# Design review: a nanobody against a Spirochaetota cofactor biosynthesis domain protein

The target was a dinitrogenase iron-molybdenum cofactor biosynthesis domain-containing protein from Spirochaetota, and the sequence used may represent a single domain of it.

Target sequence: MRIAVIAASEKRSERLTRCAQALSRQFSVEGHVSDFFTTTDSRFSTYDYLVVCSEPSGAGSAMGKKLGVQLSQGGNLVGKRSMAILVKSGLLPRKALANMMKILEKEGMVVTMAELVANEAESAAAAREAPLIRG

The binder was a nanobody (VHH) of 118 residues, numbered sequentially along the chain and not by an antibody scheme.

Starting design: QVQLVESGGGLVQAGGSLRLSCAASGSPISDYYIGWYRQAPGKQRDFLAVIMLSDVTHYADSVKGRFTISRDNAKNTAYLQMNSLKVEDTAVYYCAALRLGRGALDYWGQGTQVTVSS

Modelled complex:
């Protein structure tokens, strides 16, 4: 399976990058082709599964504008199966994850798993449990 | 887990309309993204439409403006209204319940045949 792991946020942190890379490495260990992105790529729509990793834009629940813009420029994502991963920060991480899910849904993405993660180990665990197999 | 049964398929002339139903049992359809797909002979299964947990809908370009996905949570049923049908719409149509969660699988109906004659 070809998987795109996308780190997208207003100001990309080292922690976000490490968590996203841990996801990508875990998918590769499991035998998938996993590509890691920190920028817009018009070919996101060519992947079988998208993993979107983000963090709140500030201390609250807002996600900023860059996430939606990067996804809208990734080709036609309508019906694309995806995972939403929010790196915990700020005071309202569950609300931030819900806001992130709305952004992905606005692009037509099917969010099959949505998780808060604090570190690389939790990120790898989310990758191991990803619902990649269609029934 | 959820079981899905499609109905409403059949033979229709080009330019005509059909309404497909997807009756669910075992779980509320409000807990799932509901999608419609089709598979023509010798082709891969194609995405048509999805209704999100938020009730936002999205469509493939090939059916946008002609097809409408909806659901009735009280009847536990999803629908695909198909208007302005073309011969190229001939396929087996499937509904799917797309589960949110770790290790979850998608649930599929057995399909209903739609045949559009010229």
């Amino acid at each position: 399976m070809r998987i795109a792991v996308i780190a997208a946020s207003e100001k990309r942190s080292e922690r976000l990058t490490r968590c996203a890379q841990a996801l990508s490495r875990q998918f590769s260990v499991e035998g998938h082709v996993s590509d890691f992105f920190t920028t817009t790529d018009s070919r996101f729509s060519t992947y079988d599964y998208l993993v979107v990793c983000s963090e709140p834009s500030g201390a609250g629940s807002a996600m900023g504008k860059k996430l939606g813009v990067q996804l809208s420029q990734g080709g036609n994502l309508v019906g694309k199966r995806s995972m939403a991963i929010l790196v915990k920060s700020g005071l309202l991480p569950r609300k931030a994850l819900a806001n992130m899910m709305k952004i992905l849904e606005k692009e037509g993405m099917v969010v099959t798993m949505a998780e808060l993660v604090a570190n690389e180990a939790e990120s790898a665990a989310a990758a191991r449990e990803a619902p990649l197999i269609r029934g | 887990q959820v079981q899905l049964v499609e109905s409403g398929g059949g033979l229709v002339q080009a330019g005509g309309s059909l309404r497909l139903s997807c009756a669910a049992s075992g779980s509320p359809i409000s807990d799932y993204y509901i999608g419609w797909y089709r598979q023509a002979p010798g082709k891969q299964r194609d995405f048509l439409a999805v209704i999100m947990l938020s009730d936002v809908t999205h469509y493939a370009d090939s059916v946008k403006g002609r097809f409408t996905i909806s659901r009735d949570n009280a009847k536990n049923t999803a629908y695909l209204q198909m208007n302005s049908l073309k011969v190229e719409d001939t396929a087996v149509y499937y509904c799917a319940a797309l589960r949110l969660g770790r290790g979850a699988l998608d649930y599929w109906g057995q399909g209903t045949q739609v045949t559009v004659s010229s």

The site on the target took in a helix carrying Glu105, the stretch from Gly108 to Glu115 running from loop into strand, Val78 to Arg81, and the C-terminal region from Glu129 onward. The nanobody met it with all three CDRs and part of its framework.

All structures and all shifts in binding described here were computer predictions, and none was checked by experiment. Each step altered the reference, meaning the best design up to that point, and was ranked against it.

## CDR3 and the Thr112 strand

Step 1 made the change L105E, and the ranking stayed about level. Neither the binder's Leu105 nor the glutamate replacing it held a lasting contact with the target, so the new charge probably had nothing to act on. The starting design remained the reference.

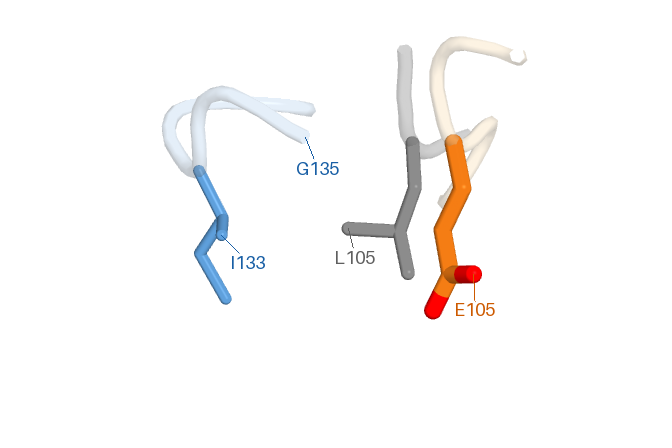
L105E near target Ile133 and Gly135, with the old side chain in gray, the new one in orange and target residues in blue. Here and below, any dashes link polar atoms that lie close in one sampled model; only those that persist from model to model count as bonds in the text.

Step 2, R102L, ranked lower. The binder's Arg102 had lain against target Met113, Glu115 and Glu129, forming salt bridges with the glutamates. With leucine, the complex could not be modelled with confidence. Leucine might suit the methionine, but it offers nothing to an acidic patch, which is a plausible reason for the drop. Arginine was retained.

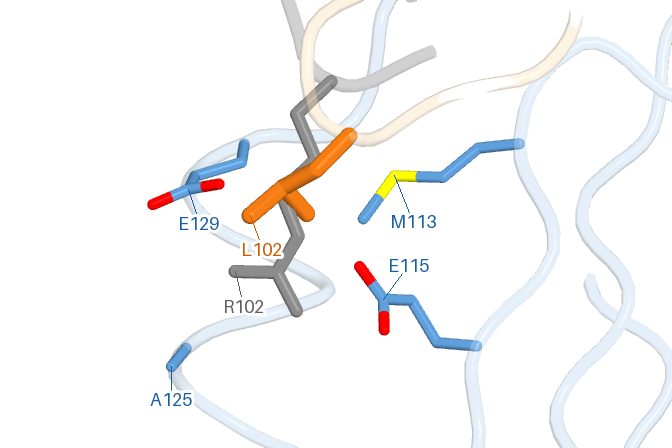
R102L with target Met113, Glu115, Ala125 and Glu129.

Step 3 combined L100V and G101S, and the pair ranked higher. The binder's Leu100 had rested on target Val111, Thr112 and Met113, whereas the shorter valine sat against Met113 and Ala114. Ser101 preserved the backbone-to-backbone hydrogen bond that glycine had made with target Thr112. A branched side chain and the loss of a flexible glycine could both have steadied the loop, but neither change was tested alone. Both entered the reference.

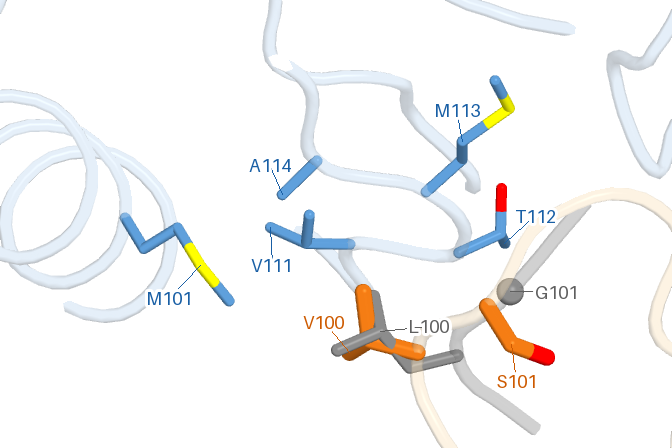
L100V and G101S with target Met101 and Val111 through Ala114.

With L98V in step 4, the design ranked higher and became the reference. The binder's Leu98 by then leaned on target Thr112, and valine did the same. The differences lay elsewhere: binder Tyr37 gained a hydrogen bond to target Arg81, and binder Met52 reached target Met109, while binder Trp108 lost touch with target Gly135. The smaller side chain may have let the two surfaces settle together differently.

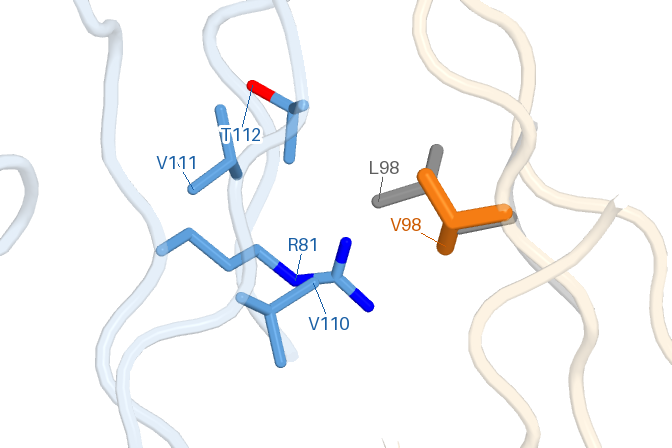
L98V with target Arg81, Val110, Val111 and Thr112.

## The surface around Glu105 and Val110

M52K, in step 5, ranked far lower. The binder's Met52 had covered target Glu105, Gly108 and Met109, and the lysine variant gave no reliable binding arrangement. A lysine beside a glutamate can look attractive, but this position seems to have called for a neutral side chain that could lie against the surface. Burying a charge there was probably costly, and methionine stayed.

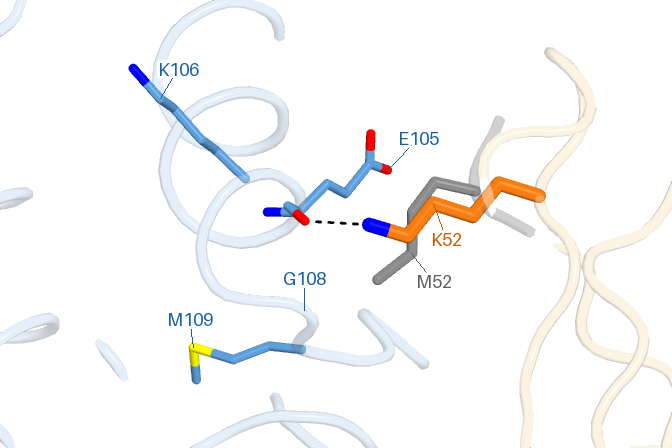
M52K with target Glu105, Lys106, Gly108 and Met109.

Step 6 introduced Y33W, which ranked far below the reference. The binder's Tyr33 had done two jobs, hydrogen bonding to target Glu105 and setting its ring against Glu105, Val110 and Val111. No trustworthy model of the complex emerged with tryptophan. Its larger ring has no hydroxyl and places its donor differently, so it may have spoiled both the fit and the bond. The change was dropped.

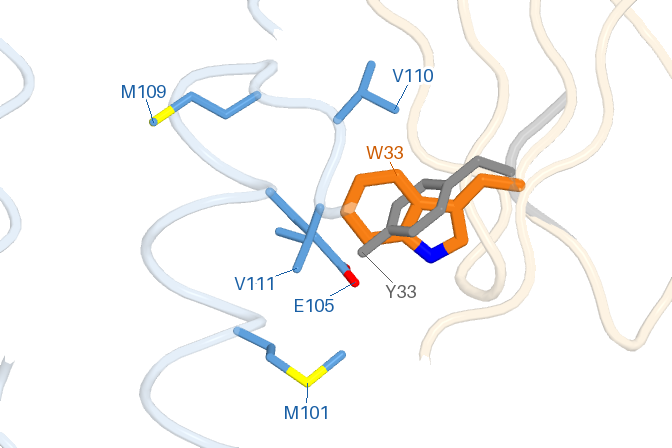
Y33W with target Met101, Glu105, Met109, Val110 and Val111.

In step 7, V98K sent the design much lower in the ranking. Valine had touched target Thr112, while lysine lay against Val110 and brought its positive charge close to Arg81. Binder Val100 picked up target Val111, but the hydrogen bond from binder Tyr37 to Arg81 disappeared. Repulsion from the arginine was the likeliest cause, and Val98 was kept.

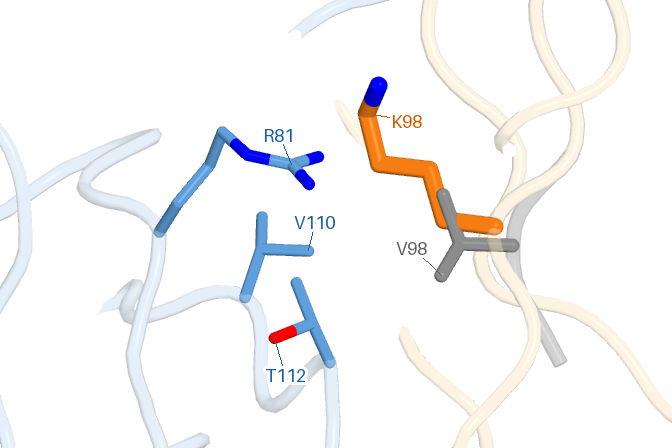
V98K with target Arg81, Val110 and Thr112.

The change in step 8 was V56I, and it ranked higher. The binder's Val56 had only grazed target Glu105, and isoleucine extended that light contact to Lys106. The extra carbon may have covered a little more of the aliphatic stems of these helix side chains, though such faint contacts explain the gain only in part. Ile56 was carried forward.

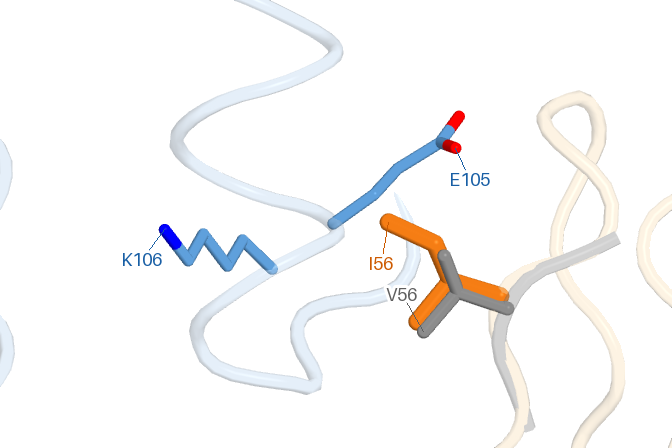
V56I with target Glu105 and Lys106.

## The charged contacts and the CDR2 rim

Step 9 paired R102N with D106E and ranked far lower. The binder's Arg102 had spanned target Met113, Glu115 and Glu129, with a salt bridge to Glu115, whereas asparagine merely brushed Ala114 and Glu115. Binder Glu106 maintained the aspartate's salt bridge to target Arg81 and added contact with Ile133. Farther off, binder Met52 left target Met109, and binder Ser54 lost its hydrogen bonds to Glu105. Step 2 made the missing arginine the stronger suspect, but D106E was never isolated. Neither change was adopted.

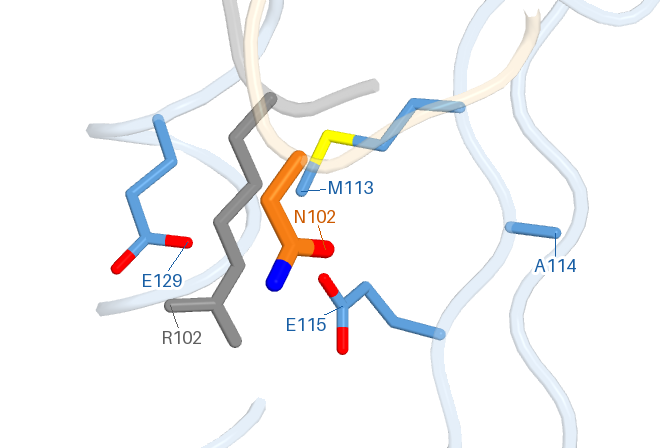
R102N with target Met113, Ala114, Glu115 and Glu129.

A much lower rank followed L53K in step 10. The binder's Leu53 had made only glancing contact with target Met101 and Glu105, and lysine found no stable partner. Its neighbours also suffered, as Met52 came away from target Met109 and Ser54 lost its backbone hydrogen bond to Glu105. Leucine may therefore have helped position CDR2 despite its slight direct contact, and it was left in place.

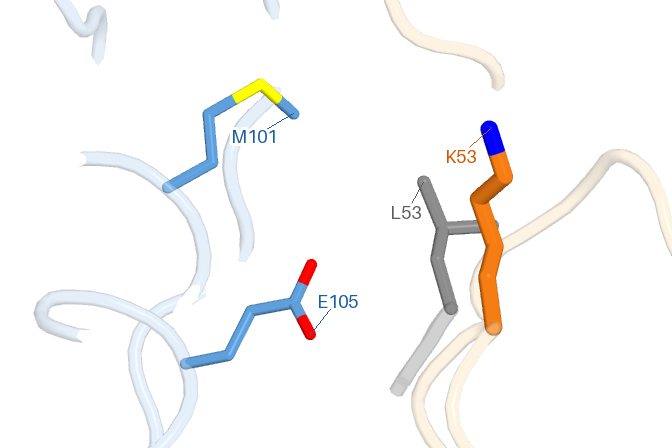
L53K with target Met101 and Glu105.

Y33H and L53Q, made together in step 11, ranked far lower. Histidine only skimmed target Glu105, Val110 and Val111, without the hydrogen bond tyrosine had made, and Gln53 lost leucine's light hold on the helix. Binder Val100 gained target Val111, but the Met52 contact with Met109 and the Ser54 bonds to Glu105 were gone. Histidine may have been too short to stand in for tyrosine, although either change could have driven the fall. The reference stood.

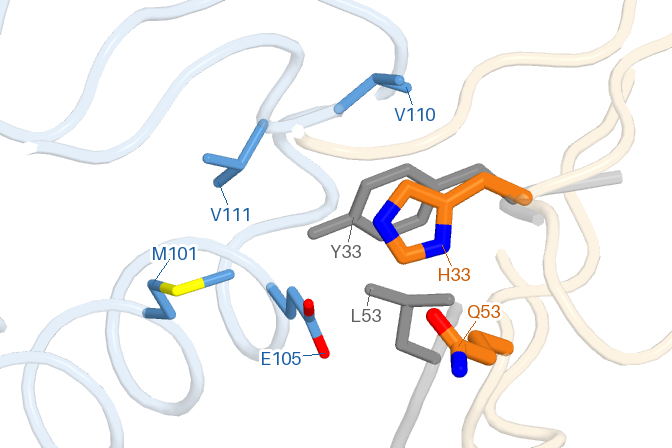
Y33H and L53Q with target Met101, Glu105, Val110 and Val111.

Step 12 brought L53W and Y59F, and the result ranked far beneath the reference. Binder Trp53 pressed more fully on target Met101 than leucine had, while Phe59, like tyrosine, scarcely reached target Val78. Binder Val100 again gained Val111, and Met52 and Ser54 lost the same contacts as in step 11. The bulky ring may have won its contact by displacing CDR2, but a role for Y59F could not be excluded. Both were discarded.

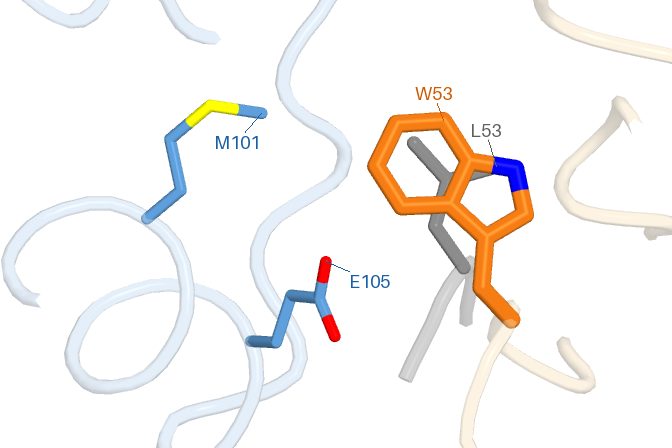
L53W with target Met101 and Glu105.

## CDR3 from position 100 to 105

L105Q, in step 13, left the rank essentially unchanged. Glutamine, like the binder's Leu105, had no persistent contact with the target. Together with step 1, this suggested that the position contributed little to the interface, and leucine remained.

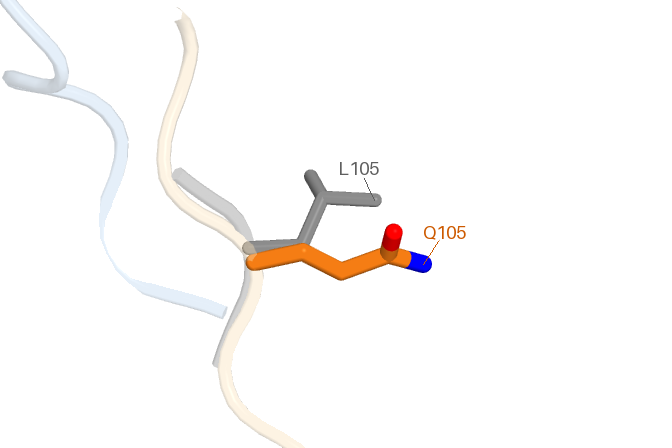
L105Q, with no target residue close enough to be drawn.

Step 14 tested V100P, which ranked higher. The binder's Val100 had sat against target Met101, Met113 and Ala114, while proline only lightly touched Met101, Val111, Thr112 and Met113. Elsewhere, binder Tyr37 gained a hydrogen bond to target Arg134. Since direct contact became lighter, the benefit may have come from proline restricting the backbone to a shape suited to the target strand. This design became the reference.

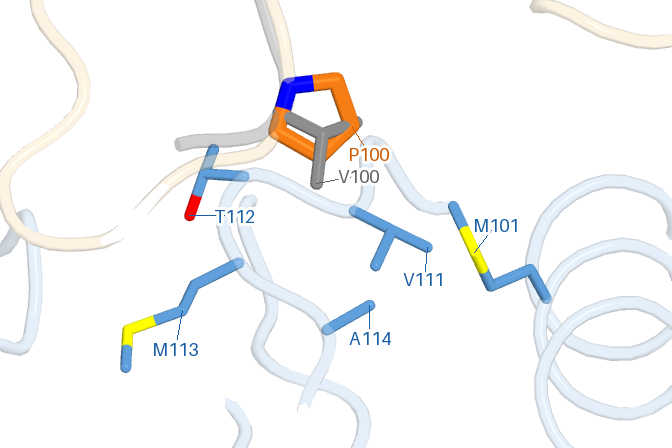
V100P with target Met101 and Val111 through Ala114.

For S101Y in step 15, the rank was far lower. The binder's Ser101 had paired its backbone with that of target Thr112, but tyrosine lost this bond and made only marginal contact with Thr112, Met113 and Ala114. Binder Val98 regained contact with Thr112. However, binder Gly103 lost its backbone bond to target Glu129, Ala104 left target Pro131, and Tyr37 no longer bonded to Arg134. Glycine and serine had both fitted here, so the large ring probably pushed the loop out of place. Serine was retained.

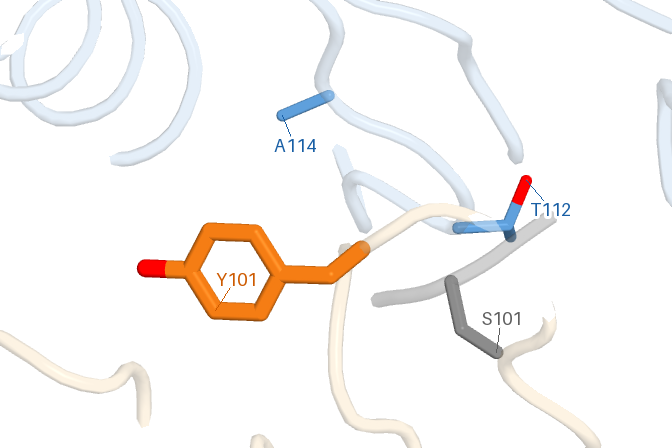
S101Y with target Thr112 and Ala114.

## The whole interface

The best design was the one from step 14, carrying V56I, L98V, L100P and G101S relative to the start. It ranked far higher than the starting design, and its interface was predicted with confidence.

Final design: QVQLVESGGGLVQAGGSLRLSCAASGSPISDYYIGWYRQAPGKQRDFLAVIMLSDITHYADSVKGRFTISRDNAKNTAYLQMNSLKVEDTAVYYCAAVRPSRGALDYWGQGTQVTVSS

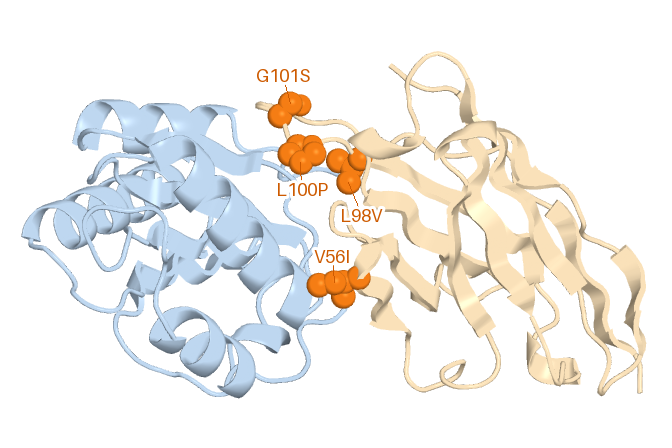
The whole final complex, with the target in pale blue, the binder in pale orange and side chains that differ from the start as orange spheres.

## What the target wants from a binder

At the helix, the predictions favored a binder that surrounded target Glu105. Binder Tyr33 supplied a hydroxyl for it and a ring for Val110 and Val111, while Ser54 and His58 added hydrogen bonds and Met52 gave neutral cover. Leucine was preferred at position 53, and isoleucine at 56, beside target Lys106. Framework Phe47 covered target Val78 and Gly79.

Along the strand, they favored a compact CDR3, with valine at 98, proline at 100 and a small residue at 101, leaving the backbone free to bond with target Thr112 and, through Gly103, with Glu129. The long, positive Arg102 suited the patch around target Met113 and Glu115. Binder Asp106 complemented target Arg81 and Arg134, although its advantage over glutamate was not established.

The predictions argued against lysine at binder positions 52, 53 and 98, tryptophan at 33, a large ring at 101, and removing the charge at 102. Position 105 accepted hydrophobic, polar and acidic side chains with little predicted effect on binding.